# Nanobody mutants against a DUF86 domain-containing protein

Target, a DUF86 domain-containing protein from Pseudomonadota: MNESRLSDYLEHIYQAAVDAGNFVDGLDKHDFLADKRTQQAVIMSFVIIGEAAAKVMDSNAEFVEQHPEVPWRNMRGMRNRIAHGYFDIDLNVVWQTVQRNIPDLVRQIGLLRGI

Starting nanobody, the first reference (numbered sequentially): QVQLVESGGGLVQAGGSLRLSCAASESISRFFTMGWFRQAPGPEREFVATIIMSGDSTYYRNSVKGRFTISRDNAKNTVYLQMNNMKPEDTAVYYCAATDGLGGPKAEYFDYWGQGTQVTVSS

The two are predicted to dock like this:
């Protein structure tokens, strides 16, 4: 693809999602809750994912509608909550997201990037 | 303990309208995501609609888009599902769900669930 901002945004989501999964690899929840450095790394990955998702939504609305399996709005919402000082959400929530949503996101975006 | 209680279910003729309510025992603004799911005969709860509490962003299953609207009233600790132009295929038990996590179009992303309310659309 000669130039595609969509392709760049999808790559950013994919890599940040892969990174978030890697940061917690081998940890249980107790380990994660005790590891501030890892917590902050995962949260930064969520910011990157949400920012890139917002860019896709702003510039590629039809693509977003064609792929309802991806939680575009939820990812943007998470980034917005972090950016607006709602970050005192329970770290259990961060752990839940990296365990439940991130594996699906890696798979879903990986497929979309292969187009 | 978070409790979610649905109401407003019942029998409606095809083409009719119904509004479901989901009353929460705590402020609904504490949740990151709330949503509605439904279960017809079969094993899975089907995604219907979700609302992101930050900024009121909404998302719908394609088959209900344009017919159903999710909304909220923070003062009443209530989330609504307005269902218009109902079809027999909308017949199901409707569940309210909430999570502090990211949420999304899968039931497994939600932590808190109501007991459900039956909606039946007669032909």
């Amino acid at each position: 693809m000669n130039e595609s901002r969509l392709s760049d945004y999808l790559e950013h989501i994919y890599q940040a999602a892969v990174d978030a999964g890697n940061f917690v690899d081998g940890l249980d929840k107790h380990d994660f809750l005790a590891d501030k450095r890892t917590q902050q790394a995962v949260i930064m990955s969520f910011v990157i994912i949400g920012e890139a998702a917002a860019k896709v939504m702003d510039s590629n609305a039809e693509f977003v509608e064609q792929h309802p399996e991806v939680p575009w709005r939820n990812m943007r919402g998470m980034r917005n909550r972090i950016a607006h000082g709602y970050f005192d959400i329970d770290l259990n929530v961060v752990w839940q997201t990296v365990q439940r949503n991130i594996p699906d996101l890696v798979r879903q975006i990986g497929l979309l990037r292969g187009i | 303990q978070v409790q979610l209680v649905e109401s407003g279910g019942g029998l409606v003729q095809a083409g009719g309208s119904l509004r479901l309510s989901c009353a929460a025992s705590e402020s609904i603004s504490r949740f990151f995501t709330m949503g509605w799911f439904r279960q017809a005969p079969g094993p899975e709860r089907e995604f219907v609609a979700t609302i992101i509490m930050s900024g009121d962003s909404t998302y719908y299953r394609n088959s209900v888009k344009g017919r159903f609207t999710i909304s909220r009233d923070n003062a009443k600790n209530t989330v609504y599902l307005q269902m218009n132009n109902m079809k027999p295929e909308d017949t199901a038990v409707y569940y309210c769900a909430a999570t502090d996590g990211l949420g999304g179009p899968k039931a497994e992303y939600f932590d808190y669930w109501g007991q459900g309310t039956q909606v039946t659309v007669s032909s």

All structures and binding effects here are computed, not measured.

## G104D

Binder Gly104, in CDR3, grazes target Pro71 and Asn74. G104D is predicted to weaken binding relative to the reference, and is dropped. The mutant has no reliable pose, so its contacts are unknown; the loop may need glycine's flexibility here.

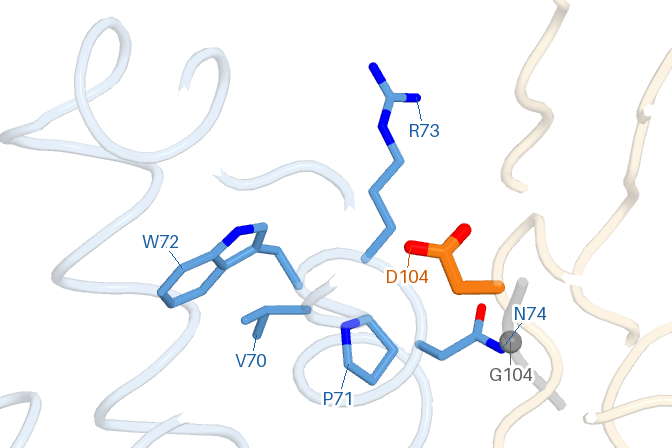
G104D near target Pro71 and Asn74, with the old side chain gray, the new one orange and target residues blue. Each close-up shows one of several predicted models, with close polar atoms joined by dashes; a bond that most other predictions lack is treated as absent in the text.

## G104P

The same glycine, beside target Pro71 and Asn74, becomes proline. The G104P mutant is predicted to engage the target less strongly than the reference, which stands. Again no dependable pose emerges. That two such different replacements fare poorly suggests a need for glycine's small size or backbone freedom.

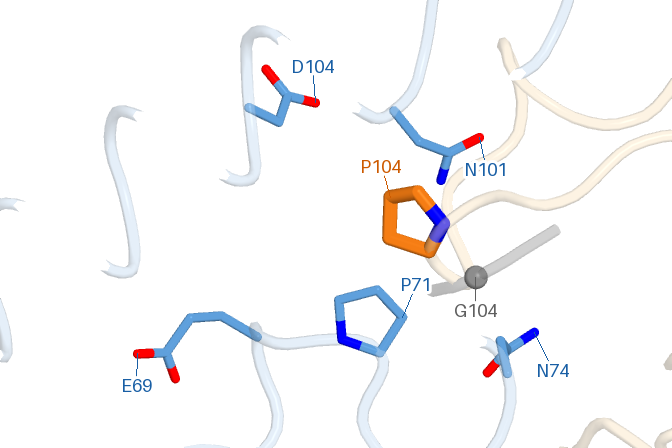
G104P overlaid on the reference pose, near target Pro71 and Asn74.

## D100L

Binder Asp100, in CDR3, lightly touches target Val93 and Gln96. The predicted verdict on D100L is a gain, and it becomes the reference. Leucine only brushes Val93, so new packing explains little. Removing a charge beside a hydrophobic residue may be what helps.

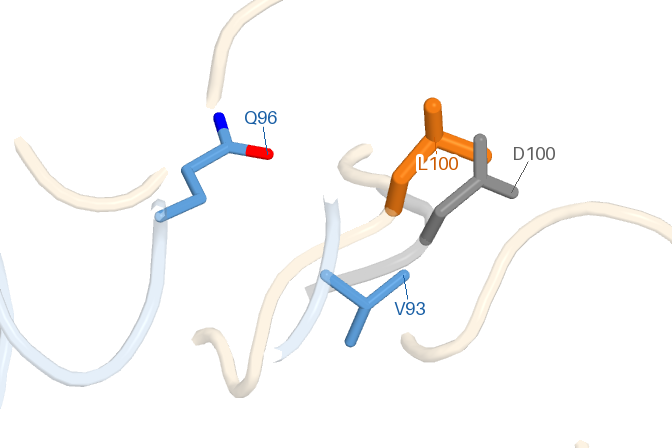
D100L with target Val93 and Gln96.

## L100W

Binder Leu100, just reaching target Val93, becomes tryptophan. For L100W, the model expects binding to fall sharply, so leucine stays. Tryptophan skims Val93 and Gln96, and the binder's Gly101 backbone gains a hydrogen bond to Gln96. These contacts do not explain the drop, though the large ring may strain the loop.

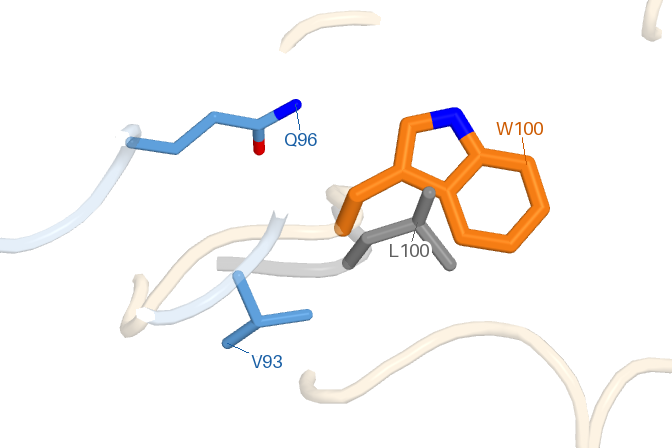
L100W with target Val93 and Gln96.

## G101N

Binder Gly101, in CDR3, makes glancing contact with target Val93 and Thr97. G101N is predicted to make the binder weaker than the reference, and is discarded.

The asparagine packs against and hydrogen-bonds to target Gln96, and binder Phe31 and Thr33 gain hydrogen bonds. However, binder Leu102, Gly103 and Lys106 lose contacts with target Thr97, Asn101 and Asp104, respectively. The new bonds seem not to repay this disturbance of CDR3.

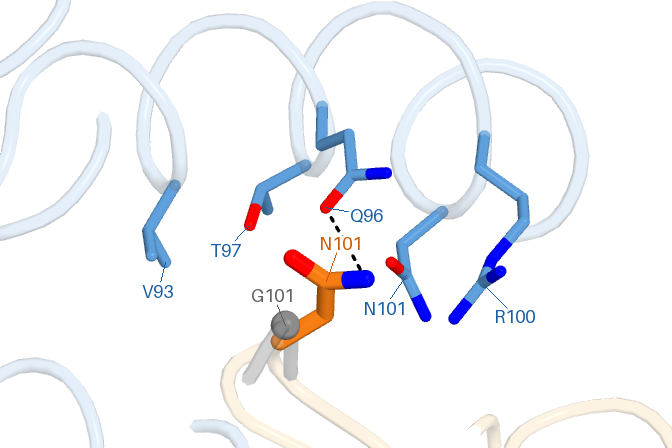
G101N with target Val93, Gln96 and Thr97.

## S57Y

Binder Ser57, in CDR2, sits at the fringe of target Arg73 and Arg76. The S57Y mutant is expected to bind less strongly than the reference, so serine stays. Tyrosine hydrogen-bonds to target Asn80 and rests on Gly77, which binder Phe32 no longer packs against. The new ring may displace a more useful contact.

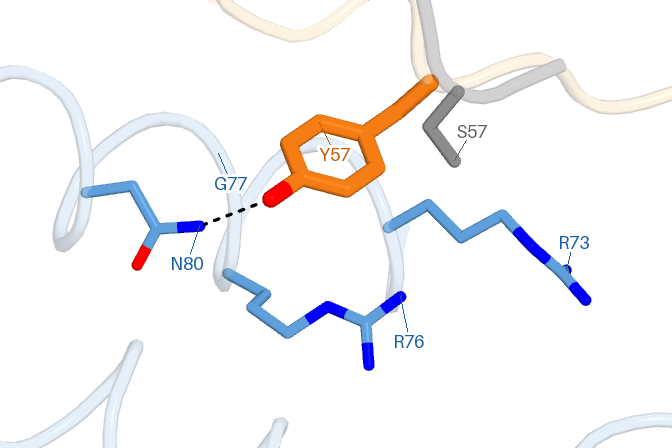
S57Y with target Arg73, Arg76, Gly77 and Asn80.

## G101D

Binder Gly101, close to target Val93 and Thr97, now becomes aspartate. The computed verdict on G101D is neutral, and the reference is unchanged.

Like asparagine, aspartate packs and hydrogen-bonds at target Gln96, and binder Gly103 again loses its bond to target Asn101. Other contacts shift too. Aspartate, however, adds a salt bridge to target Arg100, which may offset the cost of a side chain here.

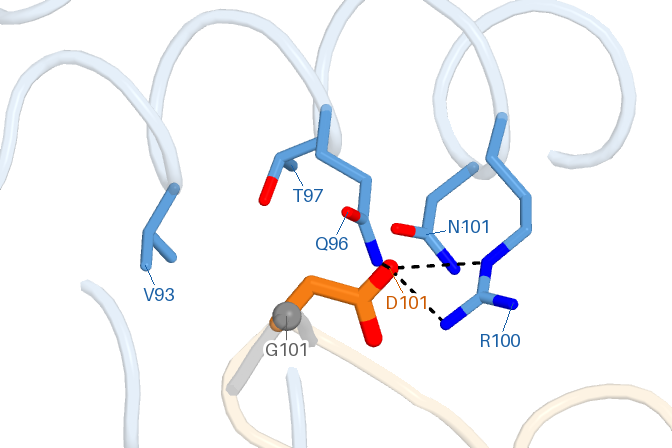
G101D with target Gln96, Thr97 and Arg100.

## Y109H

Binder Tyr109, in CDR3, lies against target Arg100 and Asn101 and hydrogen-bonds to target Asp104. For Y109H, the model expects binding to hold, and the reference keeps tyrosine. The smaller histidine hardly reaches those three residues. New contacts from binder Phe32, Ser54 and Leu102 may compensate, or the tyrosine may matter less than its contacts suggest.

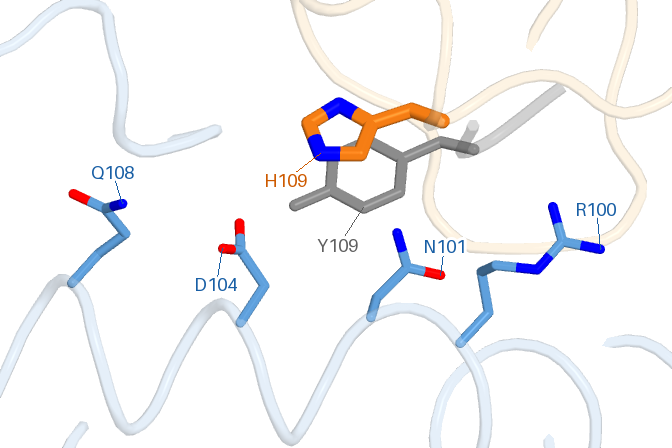
Y109H with target Arg100, Asn101 and Asp104.

## Y59W

Binder Tyr59, in CDR2, packs against target Arg73 and hydrogen-bonds to Asn74. Y59W is predicted to weaken binding, and is not kept. Tryptophan covers target Pro68 and Arg73 but loses the bond to Asn74. Tyrosine's hydroxyl is probably worth more here than a broader ring.

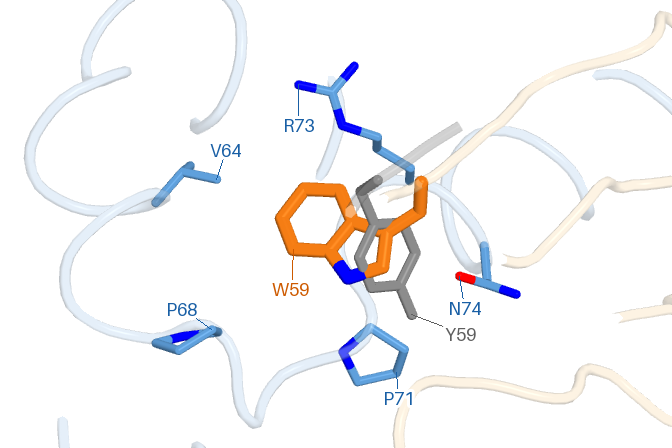
Y59W with target Pro68, Arg73 and Asn74.

## F110Y

Binder Phe110, in CDR3, has only marginal contact with target Arg100. The F110Y mutant is predicted to engage the target more strongly, and becomes the reference, carrying D100L with it. Tyrosine is just as peripheral, but binder Thr99 gains a hydrogen bond to target Gln96. The benefit may be indirect, through the set of the loop.

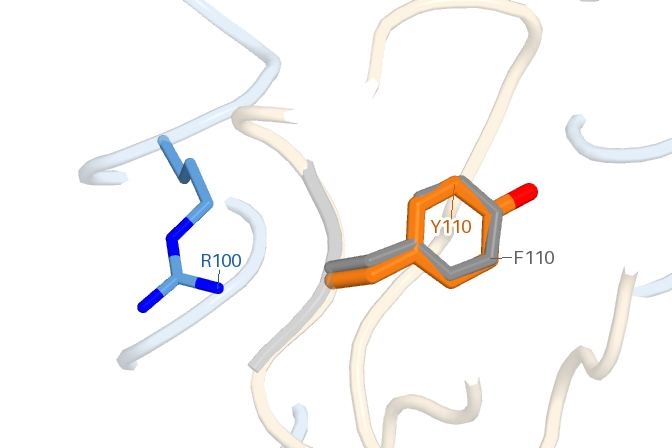
F110Y with target Arg100.

## T33A

Binder Thr33, in CDR1, brushes target Asn74. The modelled verdict on T33A is a gain, and it joins D100L/F110Y in the reference.

Alanine also just meets Asn74. The binder's Thr58 backbone gains a hydrogen bond to target Arg73, while binder Thr99, Leu102 and Asp111 lose bonds to target Gln96 or Thr97. The smaller residue may let CDR2 settle closer, but the contacts give no clear explanation.

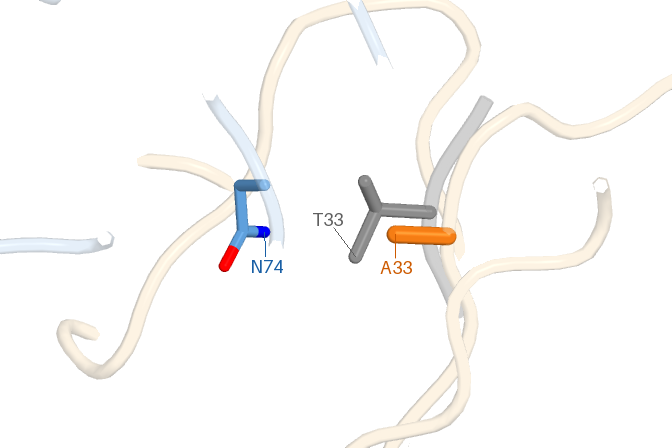
T33A with target Asn74.

## G103T

Binder Gly103, in CDR3, hydrogen-bonds through its backbone to target Asn101. For G103T, the model expects binding to fall steeply, so glycine stays. The mutant cannot be placed with confidence. A branched side chain may not fit where the loop runs so near the target.

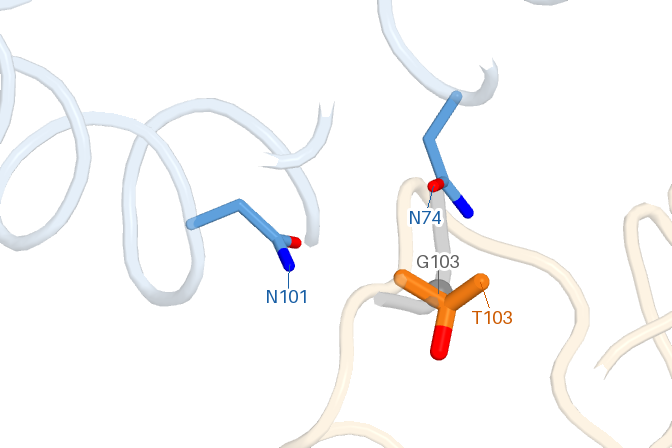
G103T with target Asn74 and Asn101.

## L102S

Binder Leu102, in CDR3, nestles among target Asn74, Met75, Met78, Thr97 and Asn101, with a backbone hydrogen bond to Asn74. L102S is predicted to make the binder far weaker, and is dropped. No trustworthy pose remains. Small, polar serine presumably cannot fill this methionine-lined site, which suggests that leucine is a main anchor.

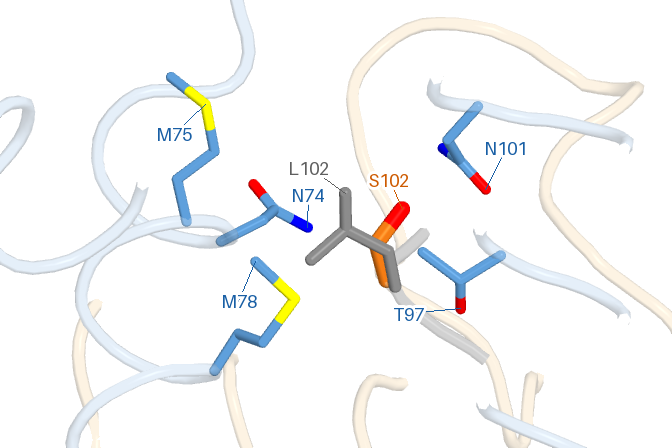
L102S overlaid on the reference pose, with target Asn74, Met75, Met78, Thr97 and Asn101.

## G103A

Binder Gly103, whose backbone bonds to target Asn101, receives a methyl group. The G103A mutant is expected to bind much less strongly than the reference, which stands.

The alanine backbone bonds to target Asn74 instead, and binder Leu102 picks up the bond to Asn101. Binder Phe32 loses its packing on target Arg81, and binder Thr58 and Tyr59 lose contacts with Arg73. Even a methyl seems enough to shift the whole interface.

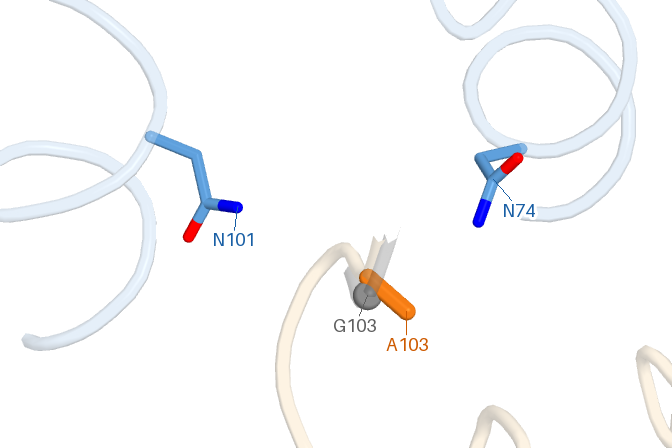
G103A with target Asn74 and Asn101.

## G103D

Aspartate now replaces binder Gly103, the backbone partner of target Asn101. The predicted verdict on G103D is a large loss, and glycine is retained. The pose is too uncertain to read. Together with threonine and alanine, this points to a lack of room, or a backbone shape that suits only glycine.

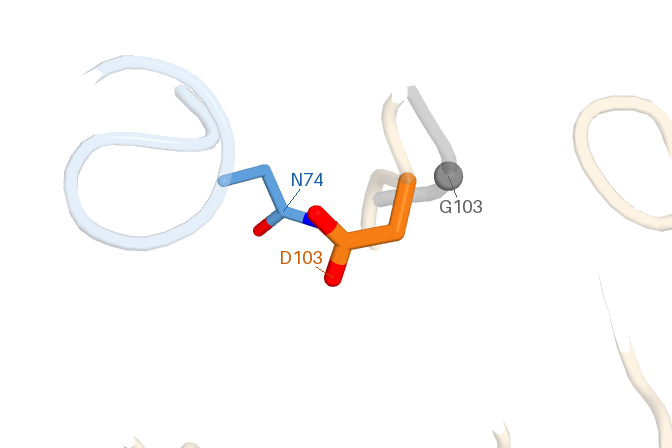
G103D overlaid on the reference pose, with target Asn74.

## D111E

Binder Asp111, in CDR3, forms a salt bridge with target Arg100. For D111E, the model expects binding to stay about level, and the reference is unchanged. The longer glutamate trades the bridge for a hydrogen bond to target Gln96. Gains and losses elsewhere appear to balance, so this salt bridge looks replaceable.

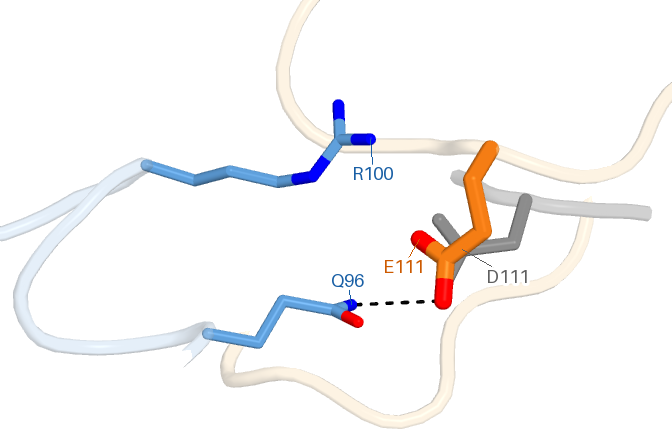
D111E with target Gln96 and Arg100.

## I52Q

Binder Ile52, in CDR2, rests against target Arg73 and Asn74. I52Q is predicted to weaken binding greatly, so isoleucine stays. The mutant has no convincing pose. Although both target residues are polar, isoleucine probably fits against their carbon atoms in a way that flexible, polar glutamine cannot.

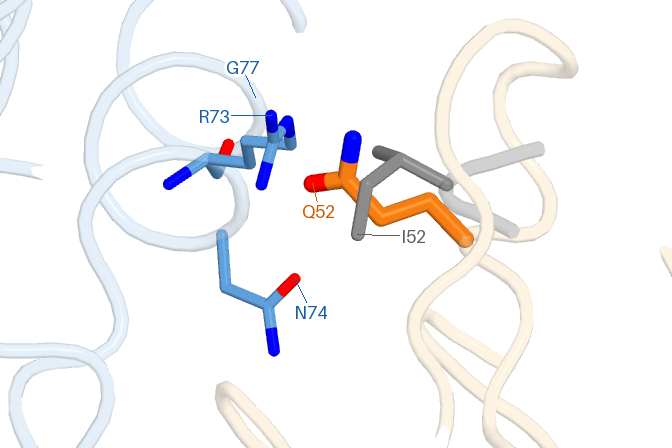
I52Q with target Arg73, Asn74 and Gly77.

## S57P

Binder Ser57, lightly touching target Arg73 and Arg76, becomes proline. The S57P mutant is predicted to engage the target less strongly than the reference, and is discarded. Proline only grazes Arg73, and neighbouring binder Thr58 loses its backbone bond to that residue, while CDR3 contacts rearrange. Given the tyrosine result, this position may prefer a small, unconstrained residue.

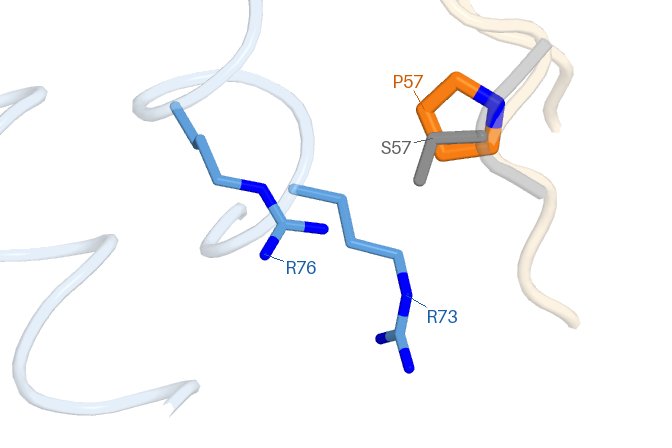
S57P with target Arg73 and Arg76.

## T58D

Binder Thr58, in CDR2, hydrogen-bonds to target Arg73 through its backbone. The computed verdict on T58D is neutral, and the reference keeps threonine. Aspartate preserves the same bond, which is probably why the side chain matters little.

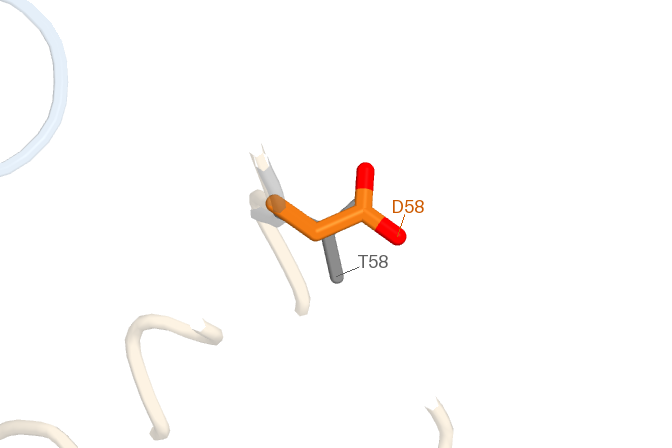
Close-up of T58D, with no target residue near enough to be drawn.

## Overall design

The best design is T33A/D100L/F110Y, with a confidently modelled interface and far better predicted binding than the starting nanobody.

Final sequence: QVQLVESGGGLVQAGGSLRLSCAASESISRFFAMGWFRQAPGPEREFVATIIMSGDSTYYRNSVKGRFTISRDNAKNTVYLQMNNMKPEDTAVYYCAATLGLGGPKAEYYDYWGQGTQVTVSS

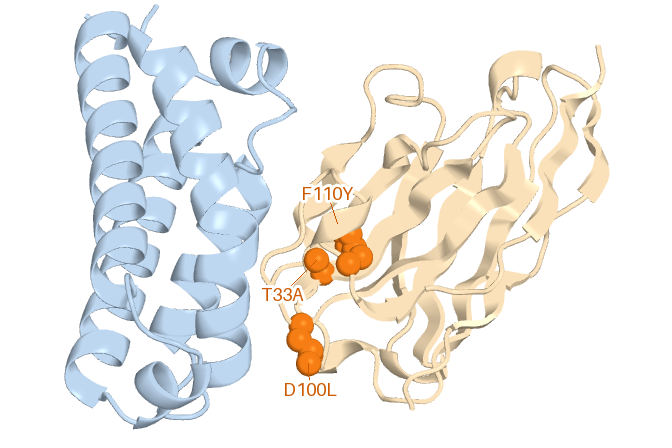
The final complex, with the target pale blue, the binder pale orange and the T33A/D100L/F110Y side chains as orange spheres.

## What the target wants

The predictions favor a hydrophobic anchor at binder position 102, where leucine sits against target Met75 and Met78, followed by glycines at 103 and 104. In CDR2, they favor nonpolar Ile52 and hydroxyl-bearing Tyr59 against target Arg73 and Asn74, with a small residue at 57. Binder Phe32 covers target Gly77, Met78 and Arg81, and binder Lys65 and Lys106 form salt bridges with target Glu65 and Asp104, though none of the three is tested by mutation.

The predicted gains come from positions with little direct contact: alanine at 33, medium-sized nonpolar leucine at 100 and tyrosine at 110. The binder tolerates Asp58, Asp101, His109 and Glu111 without predicted benefit.

The predictions argue against replacing Gly103 or Gly104, against polar residues at 52 or 102, and against large rings at 57 or 100. Proline at 57, tryptophan at 59 and asparagine at 101 are also disfavored. Added contacts can come at the expense of existing ones, so they do not by themselves improve predicted binding.